Tuning an antibody Fv against SepF

Picture a patch of protein surface where a lysine-rich helix lies beside strands and loops, with hydrophobic side chains among the charges. This is the surface our antibody covers on the cell division protein SepF, from an unclassified Candidatus Altiarchaeales archaeon.

The target sequence, possibly a single domain: MGVLDIFSGGKPGREEEIDINEFLEGISHVDEDTAKAWVEVMKLERAEDVDSITSKLEANNIVVIDISPMLKNKEGIKKSVMELKKVCLEIDGDIGRVSSHQIIAVPEGMRVRKS

The starting Fv: VH: QVQLPESGPRLVKPSETLSLTCSVSGESIDPWVEEFTWIRQHPGKGLEWIGNILKIVGPYYSPSLKTRLTISIDTSKNQFYLRLNSATAADTAVYYCARDLLYDEDSDEIINSLAVWGQGTTVTVSS VL: DIVMTQSPLSLPVTPGEPASISCRSSQSLLNSNGNYRLDWYLQKPGQSPQLLIYLASKRFSGVPDRFSGSGSGTYFTLKISRVEAEDVGVYYCMQSVDDLYTFGQGTKVEIK

In silico complex, binder last:
């Protein structure tokens, strides 16, 4: 299942999506040719990765970002997150925290909600 | 004009928990980039770094206090907390909170320097 | 822990004259960004500490240009080119090169 036009809160998939456990284990492959958008799973390893994340957001995709590679560079994390927040504001998207070391950025018209 | 007033009981009995609150006024806390630090100063002594927290990373603690210390943050209340368990007379000090956020326009970078400090609150641990 | 050692611990001064305070660290303060993560703070009598110098040599906003910082590696200096009476207090260096910060012992500057 190309799983999703919108992030639904579970992760990975044949990677990354759905419904999560049952889909990943027993379901046929996702047809990538029919996807309207992607949920991109990326790492923030250095400052330049913000450009790649920004490109995905501008292409109307959701990005889940693992910041754990940069934990020893808190100043770099702060700068990167501020840049991502600026991008999300400019495109009328949003940014939110998924877990202790994972953040999510969403493109135009989407919002991150915590229930 | 950000201010960081500290509050909490000024007298704590031995073996009890020392609990302090730092309130952030003037701005809302941005949990992604704002980092806050506790520092203390024993009577007649120098400054001692206790620990800090950046919400997205979690807290770091001075090794000498680590087993008794909890630092936490509640961004919805714009508050940052210190809990020090099993207090002793050696914990008597002035306690400061500070914000680790400085924007350096020359380099366009965020710097972790203690640019804003609270006024300090004196805590006495005594029978 | 990175140990920070200040010298002198007490510095009597005459207004109008220069003053110099040193700070030595037990290991290099160079971080992964190429900066020396050393700050200088002043605690005036009865006040909270205030930031003077960051990244070893940069003056914080509002700090007079008579204050300057220099140094690299493990040895750093704060200089006051012409001491004024309002400069009295205790000066601290602090390292923040990794996740555990430490202060020097402080240098008390007072008028002779």
């Amino acid at each position: 299942m190309g799983v999703l036009d919108i992030f639904s809160g579970g992760k990975p998939g044949r990677e990354e999506e759905i419904d999560i456990n049952e889909f990943l284990e027993g379901i046929s492959h996702v047809d990538e040719d029919t996807a309207k958008a992607w949920v991109e799973v990326m790492k923030l390893e250095r400052a330049e990765d913000v450009d790649s994340i920004t490109s995905k957001l501008e292409a109307n995709n959701i990005v889940v970002i693992d910041i754990s590679p940069m934990l020893k560079n808190k100043e770099g994390i702060k700068k990167s997150v501020m840049e991502l927040k600026k991008v999300c504001l400019e495109i009328d998207g949003d940014i939110g925290r998924v877990s202790s070391h994972q953040i999510i950025a969403v493109p135009e018209g989407m919002r991150v909600r915590k229930s | 004009q950000v201010q960081l007033p500290e509050s909490g009981p000024r007298l704590v009995k031995p073996s009890e928990t020392l609990s302090l609150t730092c309130s952030v006024s003037g701005e809302s806390i941005d949990p992604w980039v704002e980092e806050f630090t506790w520092i203390r100063q024993h009577p007649g002594k120098g400054l001692e770094w206790i620990g800090n927290i950046l919400k997205i990373v979690g807290p770091y603690y001075s090794p000498s206090l680590k087993t008794r210390l909890t630092i936490s943050i509640d961004t919805s209340k714009n508050q940052f907390y210190l809990r020090l368990n099993s207090a002793t007379a050696a914990d008597t000090a002035v306690y400061y909170c500070a914000r680790d956020l400085l924007y350096d326009e020359d380099s366009d970078e965020i710097i972790n320097s203690l640019a804003v400090w609270g006024q300090g609150t004196t805590v006495t641990v005594s029978s | 822990d990175i140990v920070m050692t200040q010298s002198p611990l007490s510095l009597p001064v005459t207004p109008g004259e220069p003053a110099s305070i040193s700070c030595r660290s037990s290991q290099s303060l160079l971080n992964s960004n190429g900066n020396y993560r050393l700050d200088w703070y002043l605690q005036k009598p009865g006040q909270s500490p205030q930031l003077l110098i960051y990244l070893a040599s940069k003056r914080f906003s509002g700090v007079p240009d008579r204050f300057s910082g220099s140094g690299s590696g493990t040895y750093f200096t704060l200089k006051i080119s012409r001491v004024e009476a309002e400069d009295v207090g205790v000066y601290y260096c602090m390292q923040s090169v990794d996740d555990l910060y430490t202060f020097g012992q402080g240098t008390k500057v007072e008028i002779k």

Binder residues are marked HC or LC, for heavy or light chain, and unmarked residues are the target's. Numbering is sequential along each chain. Every structure and binding effect here is computed, not measured. Each variant is built on, and compared with, the working design, our best so far.

1. We begin in CDR-H1 with HC Pro31Asp, where the proline makes no steady target contact. This variant is a keeper, predicted to bind better. The aspartate makes no steady contact either, so contacts don't explain the gain. A freer backbone, or negative charge facing a basic surface, may help.

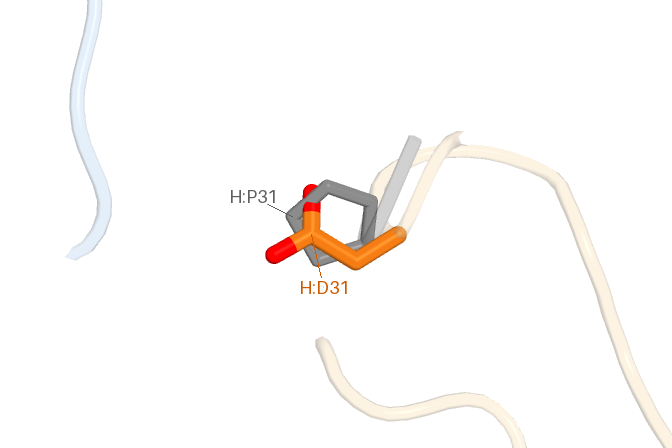
HC Pro31Asp, with no target residue close enough to draw; close-ups show old side chains in gray, new ones in orange and target residues in blue. The close-ups each come from a single predicted structure, whose polar contacts are dashed; the description keeps to bonds found in a majority of the models.

2. Next comes HC Asn112Gly in CDR-H3. The asparagine lies against Glu75 and hydrogen-bonds to both Glu75 and Lys78. With glycine, the modeled grip is about the same, so we retain asparagine. Glycine only grazes Lys78, which suggests that the asparagine's bonds add little overall.

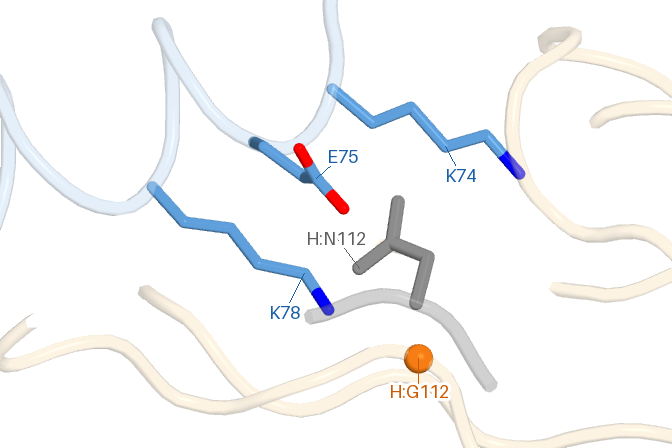
HC Asn112Gly with Lys74, Glu75 and Lys78.

3. In CDR-H2, HC Lys55Gln replaces a lysine that just brushes Arg97. Predicted affinity improves, and the change joins the working design. The glutamine's backbone hydrogen-bonds to Arg97, although HC Asp30 and HC Trp32 lose contact with Lys85. Removing a positive charge near an arginine plausibly lets the loop settle closer.

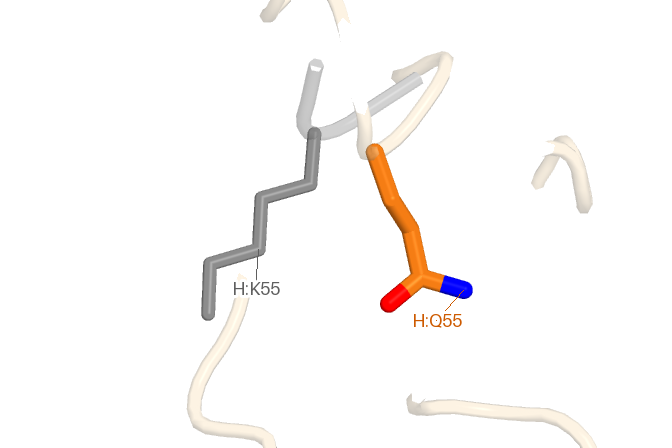
HC Lys55Gln, with no target residue near enough to be drawn.

4. Now we combine HC Asn52Tyr, Pro59Thr and Asn112Tyr. HC Asn52 hydrogen-bonds to Lys74, HC Asn112 to Lys78, and HC Pro59 has no steady contact. Predicted recognition is better, so all three stay. HC Tyr52 preserves the Lys74 bond, HC Thr59 remains out of contact, and HC Tyr112 rests against Lys74 and Lys78 while hydrogen-bonding to Glu75. An aromatic ring suits the hydrocarbon stems of lysines, but we cannot credit one change alone.

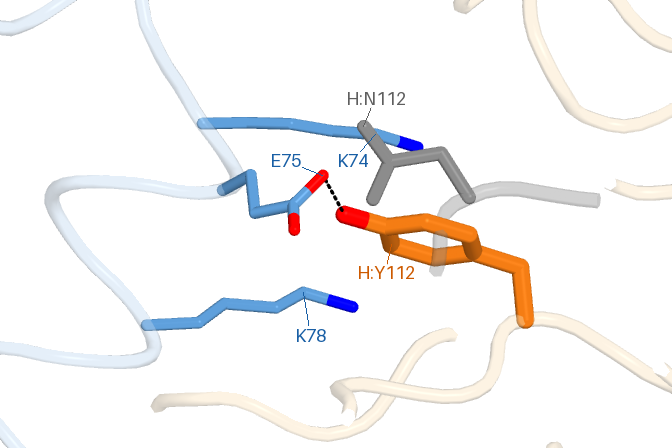
HC Asn112Tyr with Lys74, Glu75 and Lys78.

5. Consider HC Asp31Ser, Asp100Gln and Tyr112Arg. HC Asp31 grazes Lys85, HC Asp100 forms a salt bridge with Lys78, and HC Tyr112 touches Lys74, Glu75 and Lys78. The predicted outcome is a loss of affinity, and we discard the set. HC Ser31 still grazes Lys85, but HC Gln100 offers Lys78 only a hydrogen bond, and HC Arg112 puts positive charge beside it. Lys74 also loses three polar partners. Making the binder more positive opposite these lysines is the likely problem.

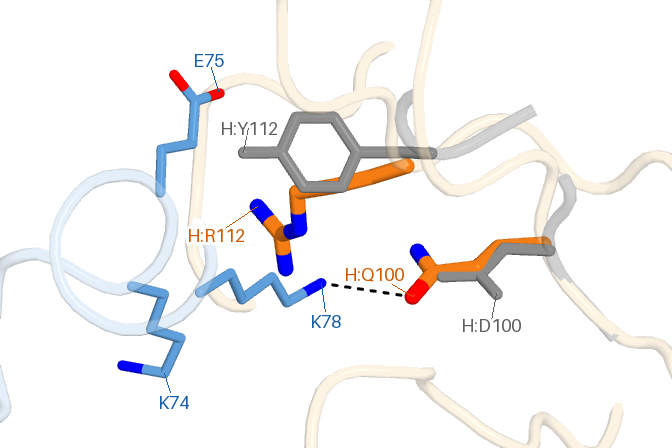
HC Tyr112Arg and HC Asp100Gln with Lys74, Glu75 and Lys78.

6. Here we try HC Ile110Leu, HC Tyr112Leu and LC Arg37Gln. The isoleucine spans Glu75, Lys78, Lys79 and Met82, the tyrosine meets both Lys74 and Lys78, and tyrosine and arginine each bond to Glu75. We drop this variant, which is predicted to bind worse. HC Leu110 reaches only Lys79 and Met82, HC Leu112 touches Glu75 and Lys78 without hydrogen bonding, and LC Gln37 loses steady contact. Thinner packing and lost Glu75 bonds may both contribute.

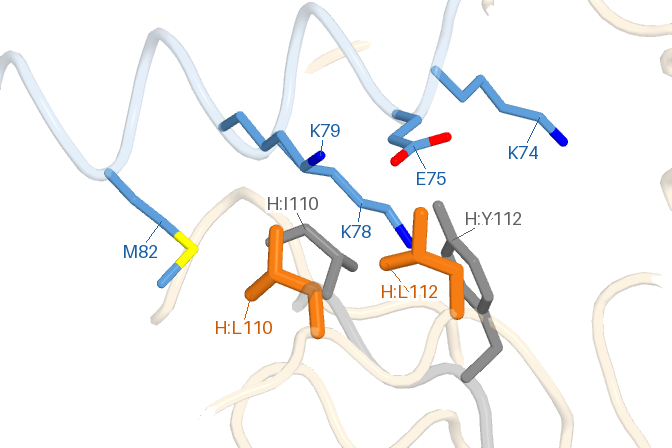
HC Ile110Leu and HC Tyr112Leu with Lys74, Glu75, Lys78, Lys79 and Met82.

7. This variant carries HC Asp30Ser, HC Leu54Met and LC Asp99Tyr. HC Asp30 has no steady contact now, HC Leu54 sits against Lys74 and Lys78, and LC Asp99 against Lys74. The modeled grip is worse, so none stays. The serine makes no steady contact, the methionine keeps both lysines, and the tyrosine keeps Lys74 while adding a hydrogen bond to the Lys72 backbone. Removing two negative charges could be the cost, as could losing the HC Ile56 contact with Ile77 and the HC Tyr112 bond to Glu75.

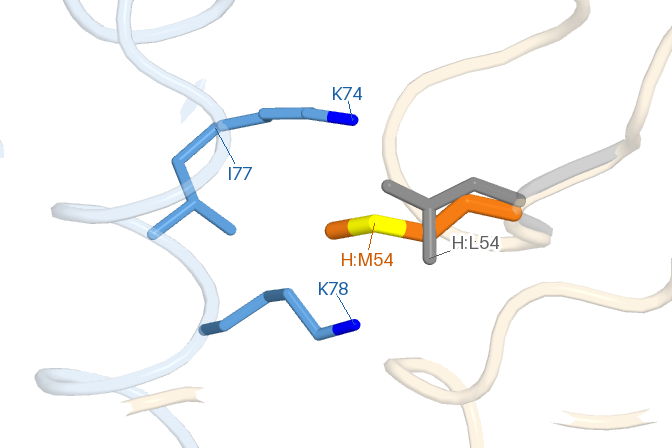
HC Leu54Met with Lys74, Ile77 and Lys78.

8. In CDR-L3, LC Leu100Val shortens a residue with no steady target contact. Predicted affinity is reduced, and leucine stays. Valine makes no steady contact either, but neighboring LC Asp99 stops packing against Lys74, and HC Tyr112 loses its Glu75 bond. The leucine may be supporting the residues that do the touching.

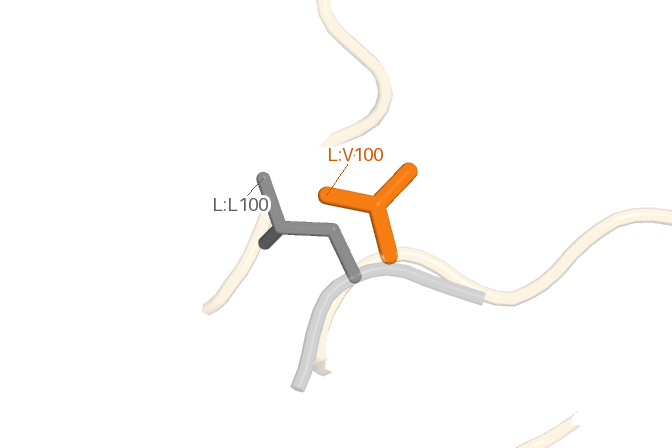
LC Leu100Val, with no target residue close enough to draw.

9. We turn to HC Phe36Arg, HC Glu109Ala and LC Ser96Asn. The glutamate sits near the like-charged Glu75, and the other two have no steady contact. Predicted recognition is better, and all three go forward. None of the new residues steadily touches the target, though HC Asp31 gains a backbone hydrogen bond to Lys85, HC Ile56 reaches Ile103, and HC Leu102 replaces HC Ile110 against Met82. Relief of repulsion is a reasonable explanation, but the alanine is not tested alone.

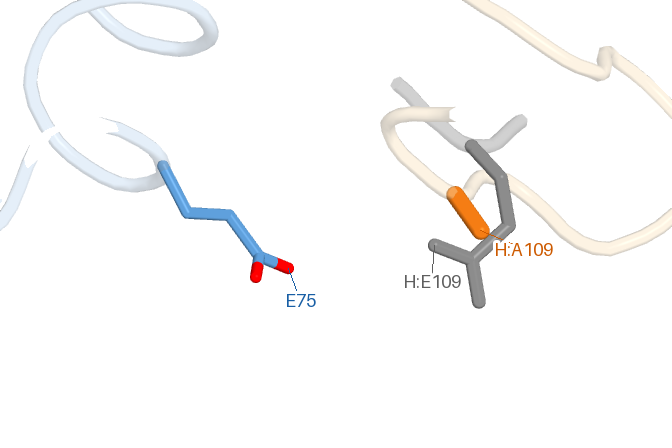
HC Glu109Ala with Glu75.

10. HC Asp108Glu lengthens a CDR-H3 residue whose backbone hydrogen-bonds to Lys79. The prediction is no change in affinity, so aspartate stays. Glutamate only skims Lys79, suggesting that this bond carries little weight.

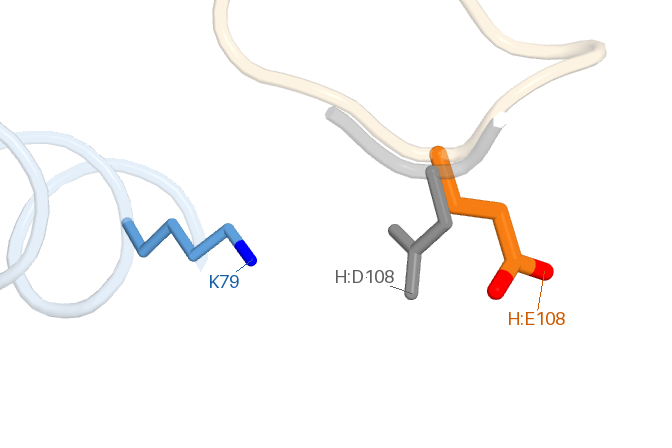
HC Asp108Glu with Lys79.

11. HC Tyr103Leu replaces a ring resting against Met82. This variant brings no predicted gain or loss, and we retain tyrosine. Leucine makes the same contact, so Met82 apparently needs no aromatic partner here.

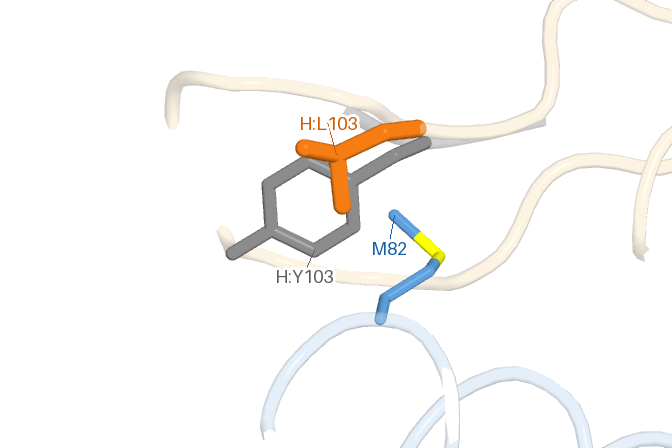
HC Tyr103Leu with Met82.

12. Now take HC Asp108Pro, LC Asn31Tyr and LC Arg37Lys. The aspartate's backbone bonds to Lys79, the asparagine grazes Glu75, and the arginine forms a salt bridge with Glu75. The modeled grip is about the same, and the working design stands. Proline loses the Lys79 contact, while lysine keeps the bridge. LC Tyr31 lies against Glu75 and hydrogen-bonds to it, but LC Asn33 loses its own Glu75 bond, so we may simply be trading partners.

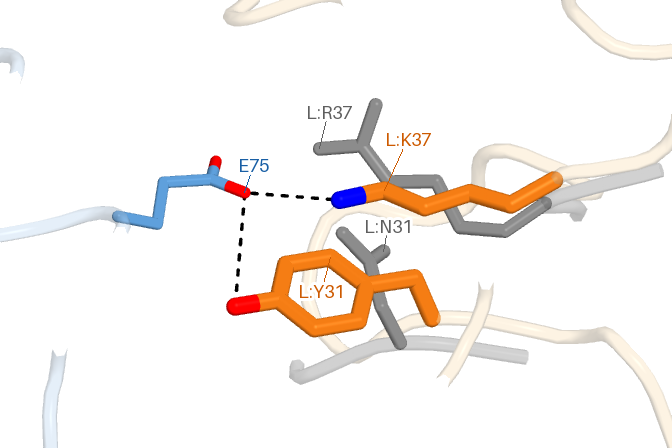
LC Asn31Tyr and LC Arg37Lys with Glu75.

13. We combine HC Asp31Ala, HC Tyr112Leu and LC Arg37Asn. The aspartate's backbone bonds to Lys85, the tyrosine lies against Lys74 and Lys78, and both tyrosine and arginine bond to Glu75. Predicted affinity is reduced, and we keep none of them. Alanine preserves the backbone bond, leucine packs but cannot hydrogen-bond to Glu75, and asparagine turns the salt bridge into a hydrogen bond. Elsewhere, HC Val57 loses its bond to His101 and LC Asn33 its bond to Glu75. Several small losses may be adding up.

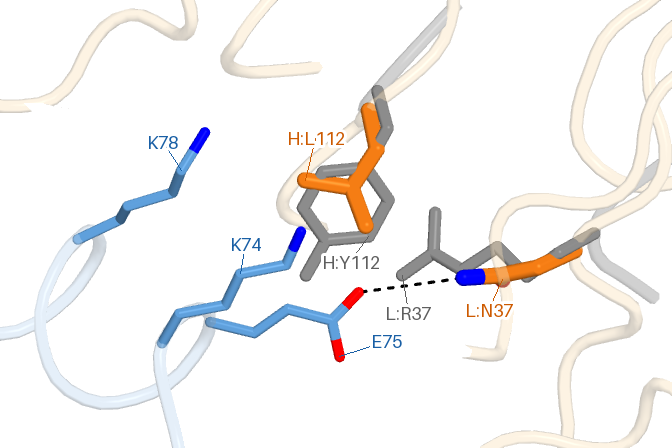
HC Tyr112Leu and LC Arg37Asn with Lys74, Glu75 and Lys78.

14. HC Tyr103Arg revisits the ring beside Met82. Predicted recognition is intact but no better, so tyrosine stays. Arginine also lies against Met82, probably using its hydrocarbon stem much as leucine uses its side chain.

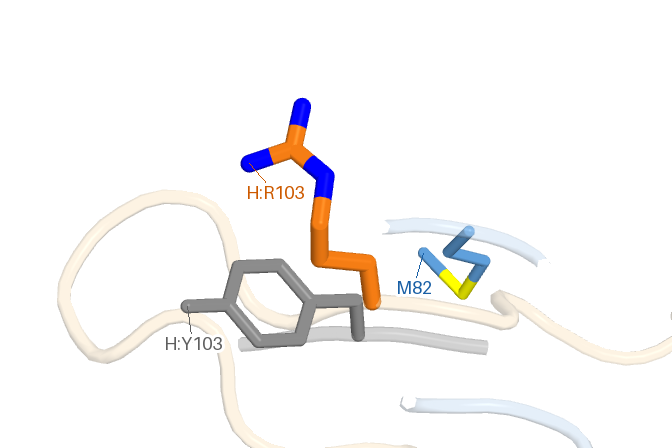
HC Tyr103Arg with Met82.

15. In CDR-L1, LC Arg37Tyr replaces the arginine that forms a salt bridge with Glu75. The predicted outcome is no change in affinity, and arginine stays. Tyrosine barely reaches Glu75, and LC Asn31 gains a hydrogen bond there as HC Tyr112 loses one. The bridge seems dispensable, so its loss alone probably does not explain variants 6 and 13.

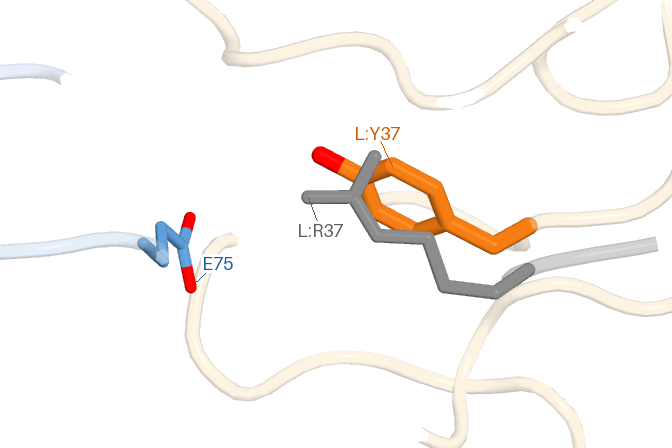
LC Arg37Tyr with Glu75.

Our best design is variant 9, predicted to bind far better than the start, with a confidently modeled interface. It carries HC Pro31Asp, Phe36Arg, Asn52Tyr, Lys55Gln, Pro59Thr, Glu109Ala and Asn112Tyr, plus LC Ser96Asn.

Its sequence: VH: QVQLPESGPRLVKPSETLSLTCSVSGESIDDWVEERTWIRQHPGKGLEWIGYILQIVGTYYSPSLKTRLTISIDTSKNQFYLRLNSATAADTAVYYCARDLLYDEDSDAIIYSLAVWGQGTTVTVSS VL: DIVMTQSPLSLPVTPGEPASISCRSSQSLLNSNGNYRLDWYLQKPGQSPQLLIYLASKRFSGVPDRFSGSGSGTYFTLKISRVEAEDVGVYYCMQNVDDLYTFGQGTKVEIK

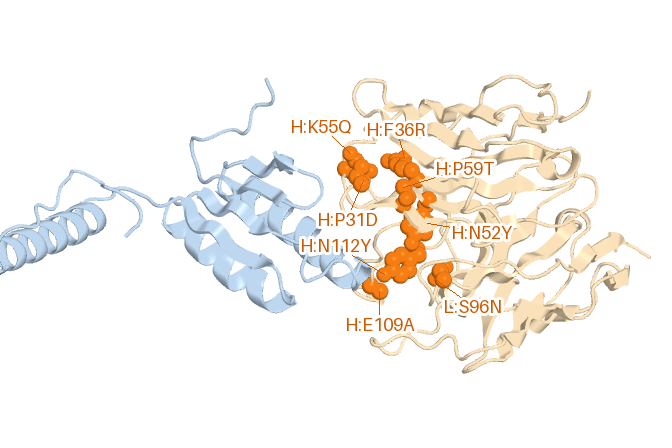
The final complex, with the target in pale blue, the binder in pale orange and side chains that differ from the start as orange spheres.

So what does this target want? The predictions favor surrounding Lys74 and Lys78, with acids at HC 35, HC 100 and LC 99 for their charges, tyrosines at HC 52 and LC 101 for hydrogen bonds, and HC Leu54, HC Ile110 and HC Tyr112 for packing. Beside them, HC Trp32, HC Val33, HC Ile56 and HC Val57 cover a largely hydrophobic patch that includes Leu71, Ile77, Val81 and Ile103. These roles come mostly from modeled contacts and combined changes.

Single changes favor aspartate over proline at HC 31, glutamine over lysine at HC 55, and leucine over valine at LC 100, while HC 103, HC 108 and LC 37 tolerate alternatives. Above all, the predictions favor keeping the acids that face the lysines and avoiding like charges at close range, whether positive beside Lys78 and Arg97 or negative beside Glu75.